# Nanobody design against a cupin domain protein from Eggerthellaceae

Target, a cupin type-2 domain-containing protein: MPVYKNRETQRVEKVNGGEGFMIRDRLLSEEKIAEVGGKCTYISQITVEPASSLGIHKHEGECELYFVTSGKALYTENDVEYEVVPGDAMLCESGSTHGIKNASDTEPLTFVAVIMQDPE

Starting nanobody (VHH): QVQLQESGGGLVQAGGSLRLSCAASGNTSGLVRMGWYRQAPGKEREFVAAILVNGFATYADSVKGRFTISRDNAKNTVYLQMNSLKPEDTAVYYCASSHKEYWGQGTQVTVSS

A model of the two together, with the target as the first chain:
């Protein structure tokens, strides 16, 4: 079926050493990514719960795009912090570190995350 | 869950070669990307190479042209062929799965001058 409805989600605590919880909604399963992803290795909708964060982590030989869909966040890349809102896109390139913190104590933050391997 | 087991490390003279292996077991159906990392004494762990299930590979600049990563999907095993080894390549080499969720215990590579 070409429309992926009612996907199973995973609630994960302290992602990358962050605080609280995120909900991972894989838009394509790991098996489907292996089948059709090409250089895309990950594509998910992420919900970061109120007062929660994804910790600082480094990408190596790959890059990660975030696209904010709802809420408000503090995005950190290479120790520089940015306020980001729905419609903002952030690309963490190979060699850089990044993390993202929900800026609200009451509302969820949502974004799409895509990971792509670098060219050879 | 996924378990990763490295092998093939050892002592070798500068200019020599070694081939590392990383065997994956457990739920391996989603292992889209496998990579090699290394950590020298007193240094941070650094990226060496990664390979996707479809065979696309990428390398750190310091090893391009000397190291070749490959994978046998039927055996769930990733290899690192290391040629023209230098003393600077001395490190513990680690295998890691996609997004660094699973790591092996490491295998020591020592390159003598």
């Amino acid at each position: 079926m070409p429309v992926y409805k009612n996907r199973e989600t995973q609630r994960v605590e302290k992602v990358n050493g962050g605080e609280g919880f995120m909900i991972r909604d894989r838009l394509l399963s790991e098996e489907k990514i292996a089948e059709v992803g090409g250089k895309c290795t990950y594509i998910s909708q992420i919900t970061v719960e109120p007062a929660s964060s994804l910790g600082i982590h480094k990408h190596e030989g790959e890059c990660e795009l975030y696209f904010v869909t709802s809420g408000k966040a503090l995005y950190t890349e290479n120790d520089v912090e940015y306020e980001v809102v729905p419609g903002d896109a952030m690309l963490c390139e190979s060699g850089s570190t990044h993390g993202i913190k929900n800026a609200s104590d009451t509302e969820p933050l949502t974004f799409v995350a895509v990971i792509m391997q670098d060219p050879e | 869950q996924v378990q990763l087991q490295e092998s093939g490390g050892g002592l070798v003279q500068a200019g020599g070669s070694l081939r590392l292996s990383c065997a994956a077991s457990g739920n391996t159906s989603g292992l889209v990307r496998m990579g090699w990392y290394r950590q020298a004494p007193g240094k941070e762990r650094e990226f060496v190479a990664a390979i996707l299930v479809n065979g696309f590979a990428t390398y750190a600049d310091s090893v391009k042209g000397r190291f070749t990563i490959s994978r046998d999907n039927a055996k769930n095993t990733v290899y690192l062929q290391m040629n023209s080894l230098k003393p600077e390549d001395t490190a513990v080499y680690y295998c890691a799965s996609s997004h660094k969720e699973y790591w092996g215990q490491g295998t020591q590579v020592t390159v003598s001058s």

Residues are numbered sequentially along each chain, not by an antibody scheme. All structures and effects on binding described here are computed estimates, and none has been measured.

The site on the target includes a helical patch at Ile33 and Ala34, a loop at Gly38 and Lys39, and strand residues Thr41, Tyr42 and Gln117. Beside these lie two acidic stretches, Glu60 to Glu62 and Asp118 to Glu120. In the starting nanobody, CDR1 runs from the helix to the target's Glu62, and CDR2 covers Lys39 and Gln117. CDR3 and framework residues meet the target around Glu60. Each variant is made from the current lead, the best design up to that point, and is compared with it.

## The rim and center of the site

Mutating the binder's serine 29 to phenylalanine and lysine 100 to arginine is predicted to be harmful. Ser29 in CDR1 hydrogen bonds to the target's Glu31, whereas phenylalanine can only rest against it. In CDR3, Arg100 keeps the lysine's hydrogen bond to the backbone of target Lys58, but its salt bridge moves from Glu60 to Glu62. That carboxylate already pairs with the binder's Arg33, so the new bridge may add little. Either mutation could account for the loss.

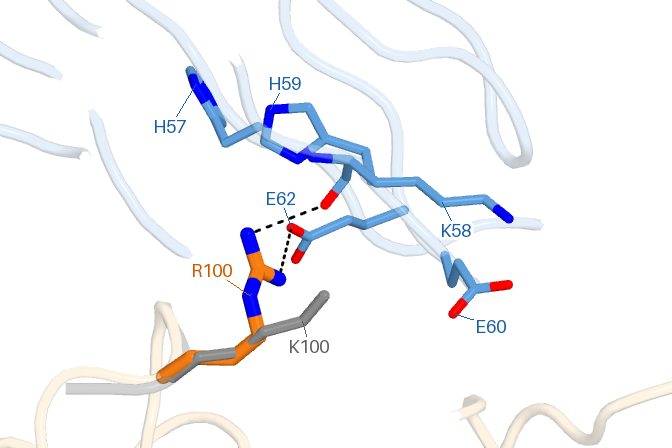
Lysine 100 to arginine near target Lys58, Glu60 and Glu62, with the old side chain gray, the new one orange and target residues blue, as in all close-ups. Here and below, any dashes link polar atoms that lie close in one sampled model; the text counts only contacts that most of the models share.

Predicted affinity decreases when asparagine 54 in CDR2 is changed to threonine. The asparagine hydrogen bonds to the backbone of the target's Gly38, while threonine makes no lasting contact, probably because its shorter, branched side chain cannot reach. The salt bridge from binder Lys100 to target Glu60 also disappears.

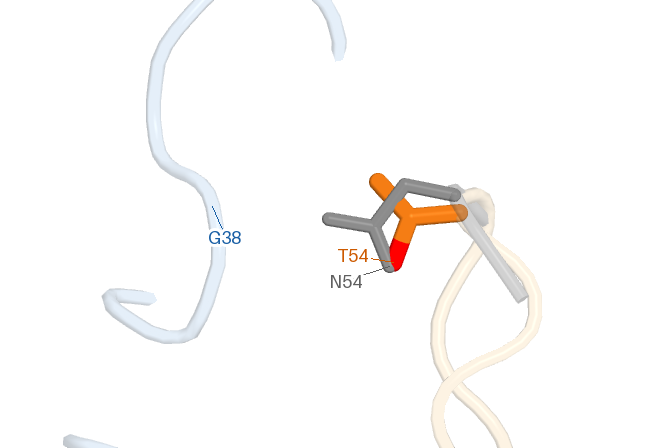
Asparagine 54 to threonine beside target Gly38.

With arginine 33 to lysine and alanine 57 to aspartate, predicted binding is greatly reduced, and the nanobody has no reliable placement on the target. Arg33 in CDR1 normally forms a salt bridge with the target's Glu62 and hydrogen bonds to Gln117 and the backbone of Glu60 and Gly61. Lysine retains the charge but lacks the broad guanidinium group that can serve several partners at once. The CDR2 mutation also puts an acid near the target's Glu120, which Ala57 only grazes, so repulsion may contribute.

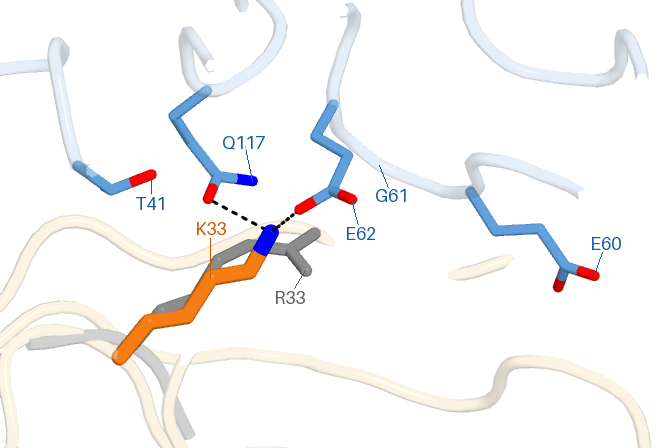
Arginine 33 to lysine among target Thr41, Glu60, Gly61, Glu62 and Gln117.

The variant combining alanine 50 to serine with lysine 100 to arginine is far inferior by the computed score. Ala50 in CDR2 makes only glancing contact with the target's Gln117, and serine adds a hydrogen bond there, as does the binder's Thr58. However, Arg33 loses its bond to the backbone of target Gly61, Thr58 loses its bond to that of Pro119, and Arg100 forms no salt bridge. The new hydrogen bonds seem a poor trade for the established ones.

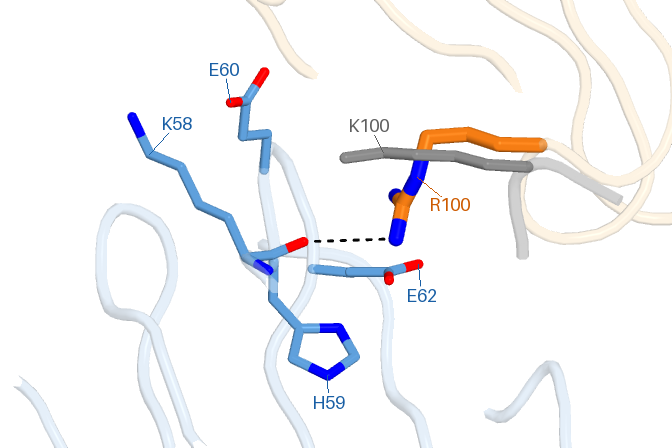
Lysine 100 to arginine next to target Lys58, His59, Glu60 and Glu62.

Changing alanine 50 to glutamate and glutamate 101 to leucine is predicted to be very harmful, and no dependable bound structure emerges. Glu101 in CDR3 has no regular target contact to lose, although its charge could matter at a distance. Glutamate at position 50 brings bulk and negative charge close to an already acidic surface, which is a plausible but unproven cause. The starting design remains the current lead.

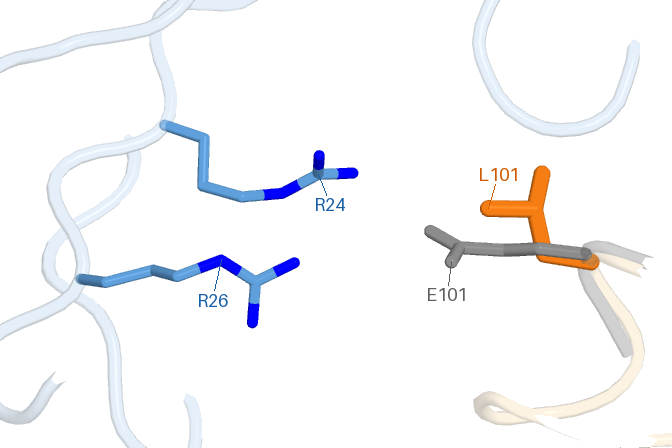
Glutamate 101 to leucine near target Arg24 and Arg26, with the variant superimposed on the earlier design's pose.

## The helical patch and the surface around Gln117

Predicted affinity increases with valine 32 to isoleucine and tyrosine 59 to histidine. Ile32 in CDR1 sits against the same target residues as valine, namely Ile33, Ala34 and Thr41, and its extra carbon may fill this largely nonpolar patch better. In CDR2, His59 hydrogen bonds to the target's Glu120, where tyrosine simply lies against it. The gain cannot be assigned to either mutation alone, and it comes despite the loss of the bond from binder Ser29 to target Glu31. Both mutations are carried forward in the new lead.

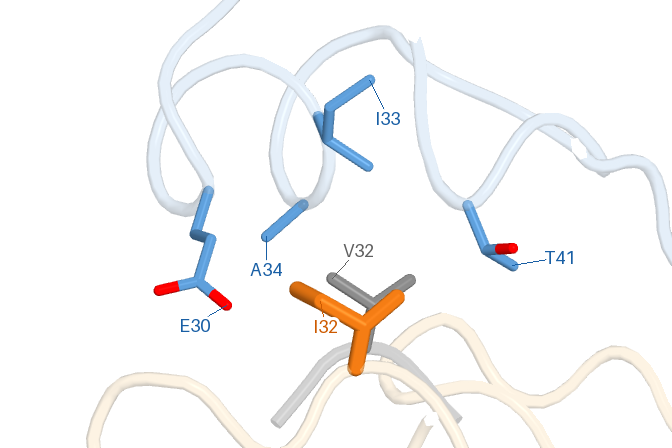
Valine 32 to isoleucine facing target Glu30, Ile33, Ala34 and Thr41.

Alanine 50 to valine, made alone, reduces predicted binding. Valine just brushes the target's Gly61 and Gln117, but the contacts around it change. The binder's Arg33 loses its bond to the backbone of Gly61, and framework Tyr37 comes away from Glu60. Binder Thr58 trades its backbone partner Pro119 for Asp118 and gains a bond to Gln117. Serine at position 50 is accompanied by the same Gly61 and Pro119 losses, which suggests that anything larger than alanine disturbs its neighbors.

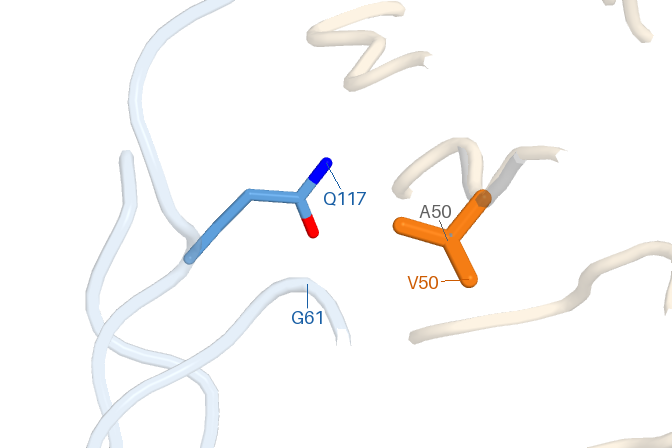
Alanine 50 to valine near target Gly61 and Gln117.

A large drop in predicted affinity follows glycine 30 to lysine together with leucine 52 to serine. The new lysine in CDR1 forms a salt bridge with the target's Glu30, which glycine hardly reaches. In CDR2, however, Leu52 lies across target Lys39, Thr41 and Gln117, and serine keeps only a faint contact with Thr41. The binder's Thr58 also loses its hold on Gln117 and Pro119. An exposed salt bridge probably cannot make up for the lost packing, though giving up the flexible glycine may have its own cost.

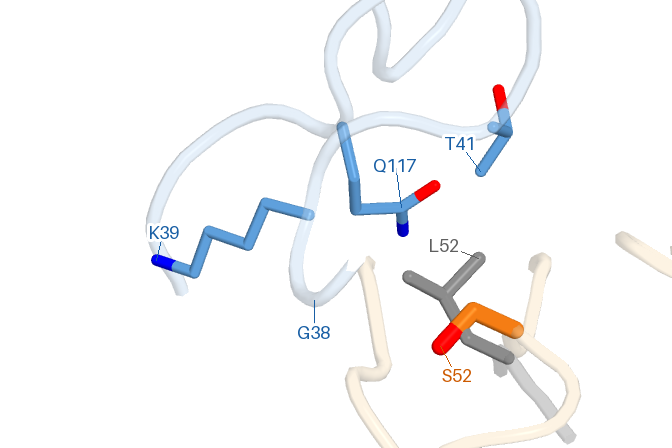
Leucine 52 to serine beside target Gly38, Lys39, Thr41 and Gln117.

## The Lys39 loop and the CDR1 contacts

Phenylalanine 56 to aspartate in CDR2 is predicted to be helpful. The aromatic ring lies against the target's Gly38 and Lys39. Aspartate gives up the Gly38 contact but stays against Lys39 and adds a salt bridge to it, while the backbone hydrogen bond to target Gln117 persists. Since this is the only mutation, the result suggests that an opposite charge suits the lysine better than a ring does. Asp56 joins the current lead.

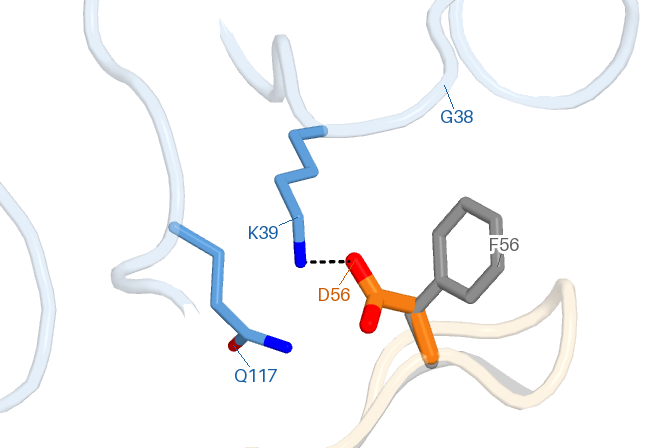
Phenylalanine 56 to aspartate near target Gly38, Lys39 and Gln117.

Pairing arginine 33 to leucine with aspartate 56 to threonine greatly reduces predicted binding and leaves the nanobody's position uncertain. Leucine cannot supply any of the arginine's polar bonds to the target's Glu60, Gly61, Glu62 and Gln117, and neutral threonine cannot form a salt bridge with Lys39. Two charge pairs are removed together, so their separate costs are unknown.

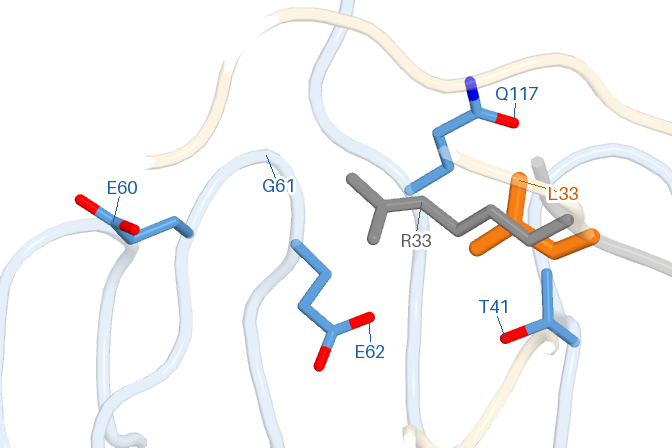
Arginine 33 to leucine among target Thr41, Glu60, Gly61, Glu62 and Gln117.

By the computed score, isoleucine 32 to proline is inferior to the current lead. Proline still touches the target's Ile33 and Thr41 but exchanges Ala34 for Glu30. The binder's His99 gains contacts with target Thr41 and Ile115, while CDR2 loosens: Leu52 leaves Thr41, Asn54 loses its bond to Gly38, and Asp56 no longer rests against Lys39. The rigid ring may alter how CDR1 sits and pull the neighboring loop out of place.

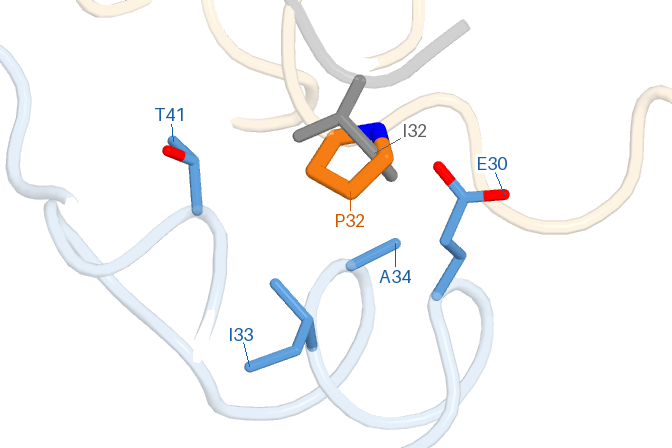
Isoleucine 32 to proline facing target Glu30, Ile33, Ala34 and Thr41.

## CDR2 and the acidic stretches

Predicted binding is improved by alanine 57 to arginine with threonine 58 to asparagine. Thr58 lies against the target's Gly61, Gln117 and Asp118 and hydrogen bonds to the backbone of Pro119. Asn58 instead bonds to the backbone of both Gly61 and Asp118, linking the two acidic loops, and touches Glu120. Arg57, like alanine, only skims target Gln117 and Glu120, although its positive charge may suit the area. The contacts point toward the asparagine, but neither mutation is tested alone. The current lead takes on both.

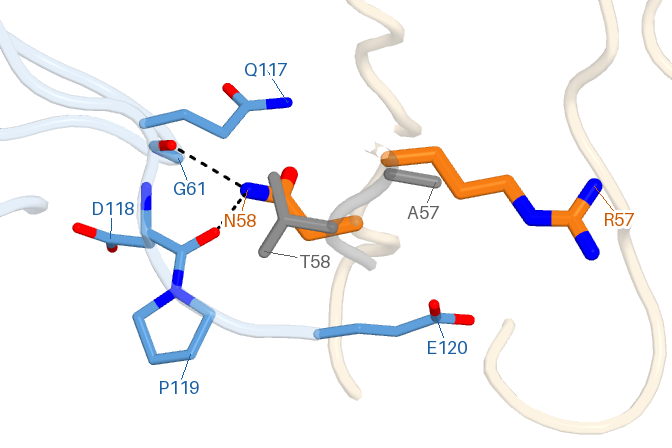
Threonine 58 to asparagine and alanine 57 to arginine near target Gly61 and Gln117 through Glu120.

Aspartate 56 to histidine lowers predicted affinity. Histidine keeps the contact with the target's Lys39 and the backbone bond to Gln117, but the salt bridge is gone. Both rings tried here, phenylalanine and histidine, fare worse than aspartate, which supports the inference that negative charge is what helps.

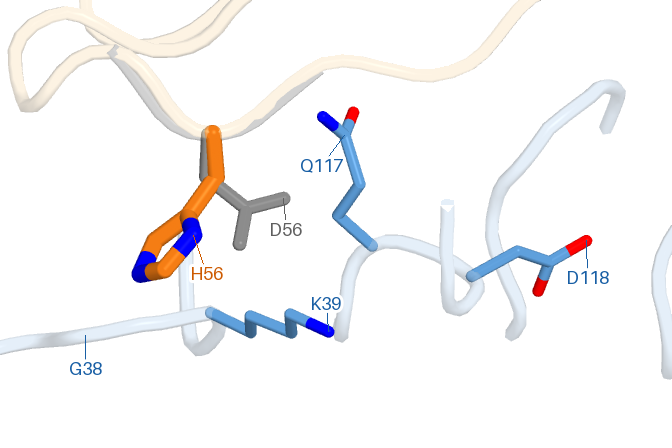
Aspartate 56 to histidine beside target Gly38, Lys39, Gln117 and Asp118.

Leucine 52 to tyrosine plus asparagine 58 to leucine is predicted to be strongly harmful. Tyr52 leaves the target's Lys39 and hydrogen bonds to Glu62 and the backbone of Gly61, both partners of the binder's Arg33. Leu58 rests on target Glu60 and Gly61 but cannot make the asparagine's hydrogen bonds. The nanobody shifts on the target, and despite some new contacts elsewhere, Arg33 loses its bonds to Gly61 and Gln117. Crowding by tyrosine and the loss of the amide may both contribute.

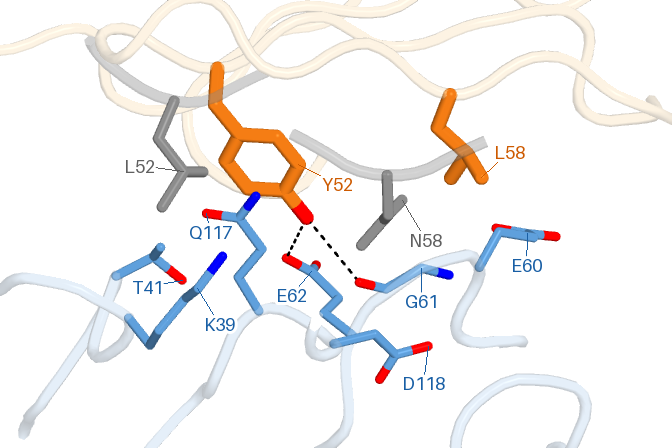
Leucine 52 to tyrosine and asparagine 58 to leucine among target Lys39, Thr41, Glu60, Gly61, Glu62, Gln117 and Asp118.

Predicted affinity falls steeply with arginine 33 to histidine and arginine 57 to glutamine. His33, shorter and mostly uncharged, scarcely reaches the target's Glu62 and Gln117. Also lost are the contact of binder Asn54 with target Gly38, the packing of Asp56 on Lys39 and the salt bridge from Lys100 to Glu60. Gln57 has the same marginal contacts as arginine, so position 33 is the likelier cause.

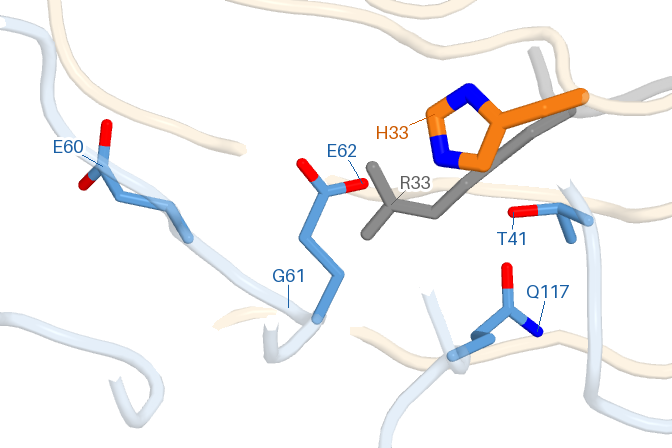
Arginine 33 to histidine among target Thr41, Glu60, Gly61, Glu62 and Gln117.

The combination of arginine 33 to phenylalanine and aspartate 56 to glycine is far inferior by the computed score, with no trustworthy binding pose. Phenylalanine offers bulk but neither charge nor hydrogen bond donors to the target's Glu62 region, and glycine has no side chain to pair with Lys39.

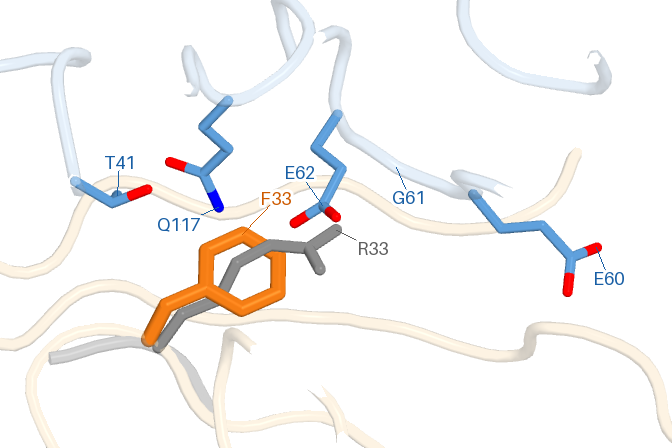
Arginine 33 to phenylalanine among target Thr41, Glu60, Gly61, Glu62 and Gln117.

## What this target wants from a binder

The best design carries valine 32 to isoleucine, phenylalanine 56 to aspartate, alanine 57 to arginine, threonine 58 to asparagine and tyrosine 59 to histidine. Its predicted binding is much better than that of the starting nanobody, and its interface is modelled with confidence.

Sequence of the best design: QVQLQESGGGLVQAGGSLRLSCAASGNTSGLIRMGWYRQAPGKEREFVAAILVNGDRNHADSVKGRFTISRDNAKNTVYLQMNSLKPEDTAVYYCASSHKEYWGQGTQVTVSS

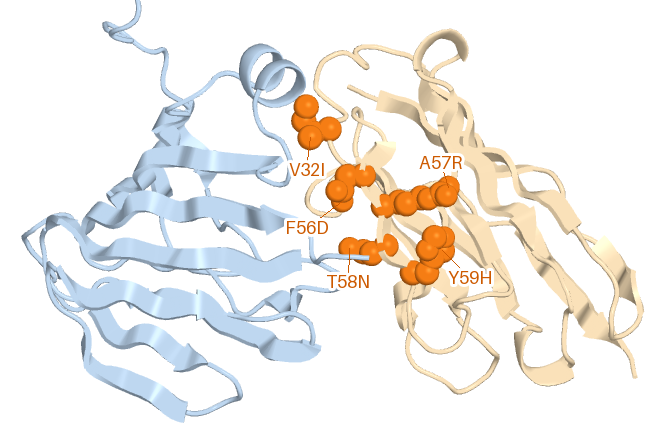
The final complex, with the target pale blue, the binder pale orange and side chains that differ from the start shown as orange spheres.

The predictions favor arginine at binder position 33, where it ties together the target's Glu60, Gly61, Glu62 and Gln117. Every variant replacing it does far worse, although each carries a second mutation. They also favor aspartate at 56 opposite target Lys39, and asparagines at 54 and 58 that bond to exposed target backbone. Lys100 pairs with target Glu60, and neither variant with arginine there improves on it.

For packing, the predictions favor medium-sized aliphatic side chains: Ile32 and Val53 on the target's helix, and Leu52 across Lys39, Thr41 and Gln117. Framework Phe47 covers target Glu60 and Gly61, and His99 rests on Tyr42. They argue against proline at 32, anything larger than alanine at 50, and probably a much smaller or larger residue at 52. A new hydrogen bond or salt bridge is unlikely to pay if it comes at the cost of these contacts.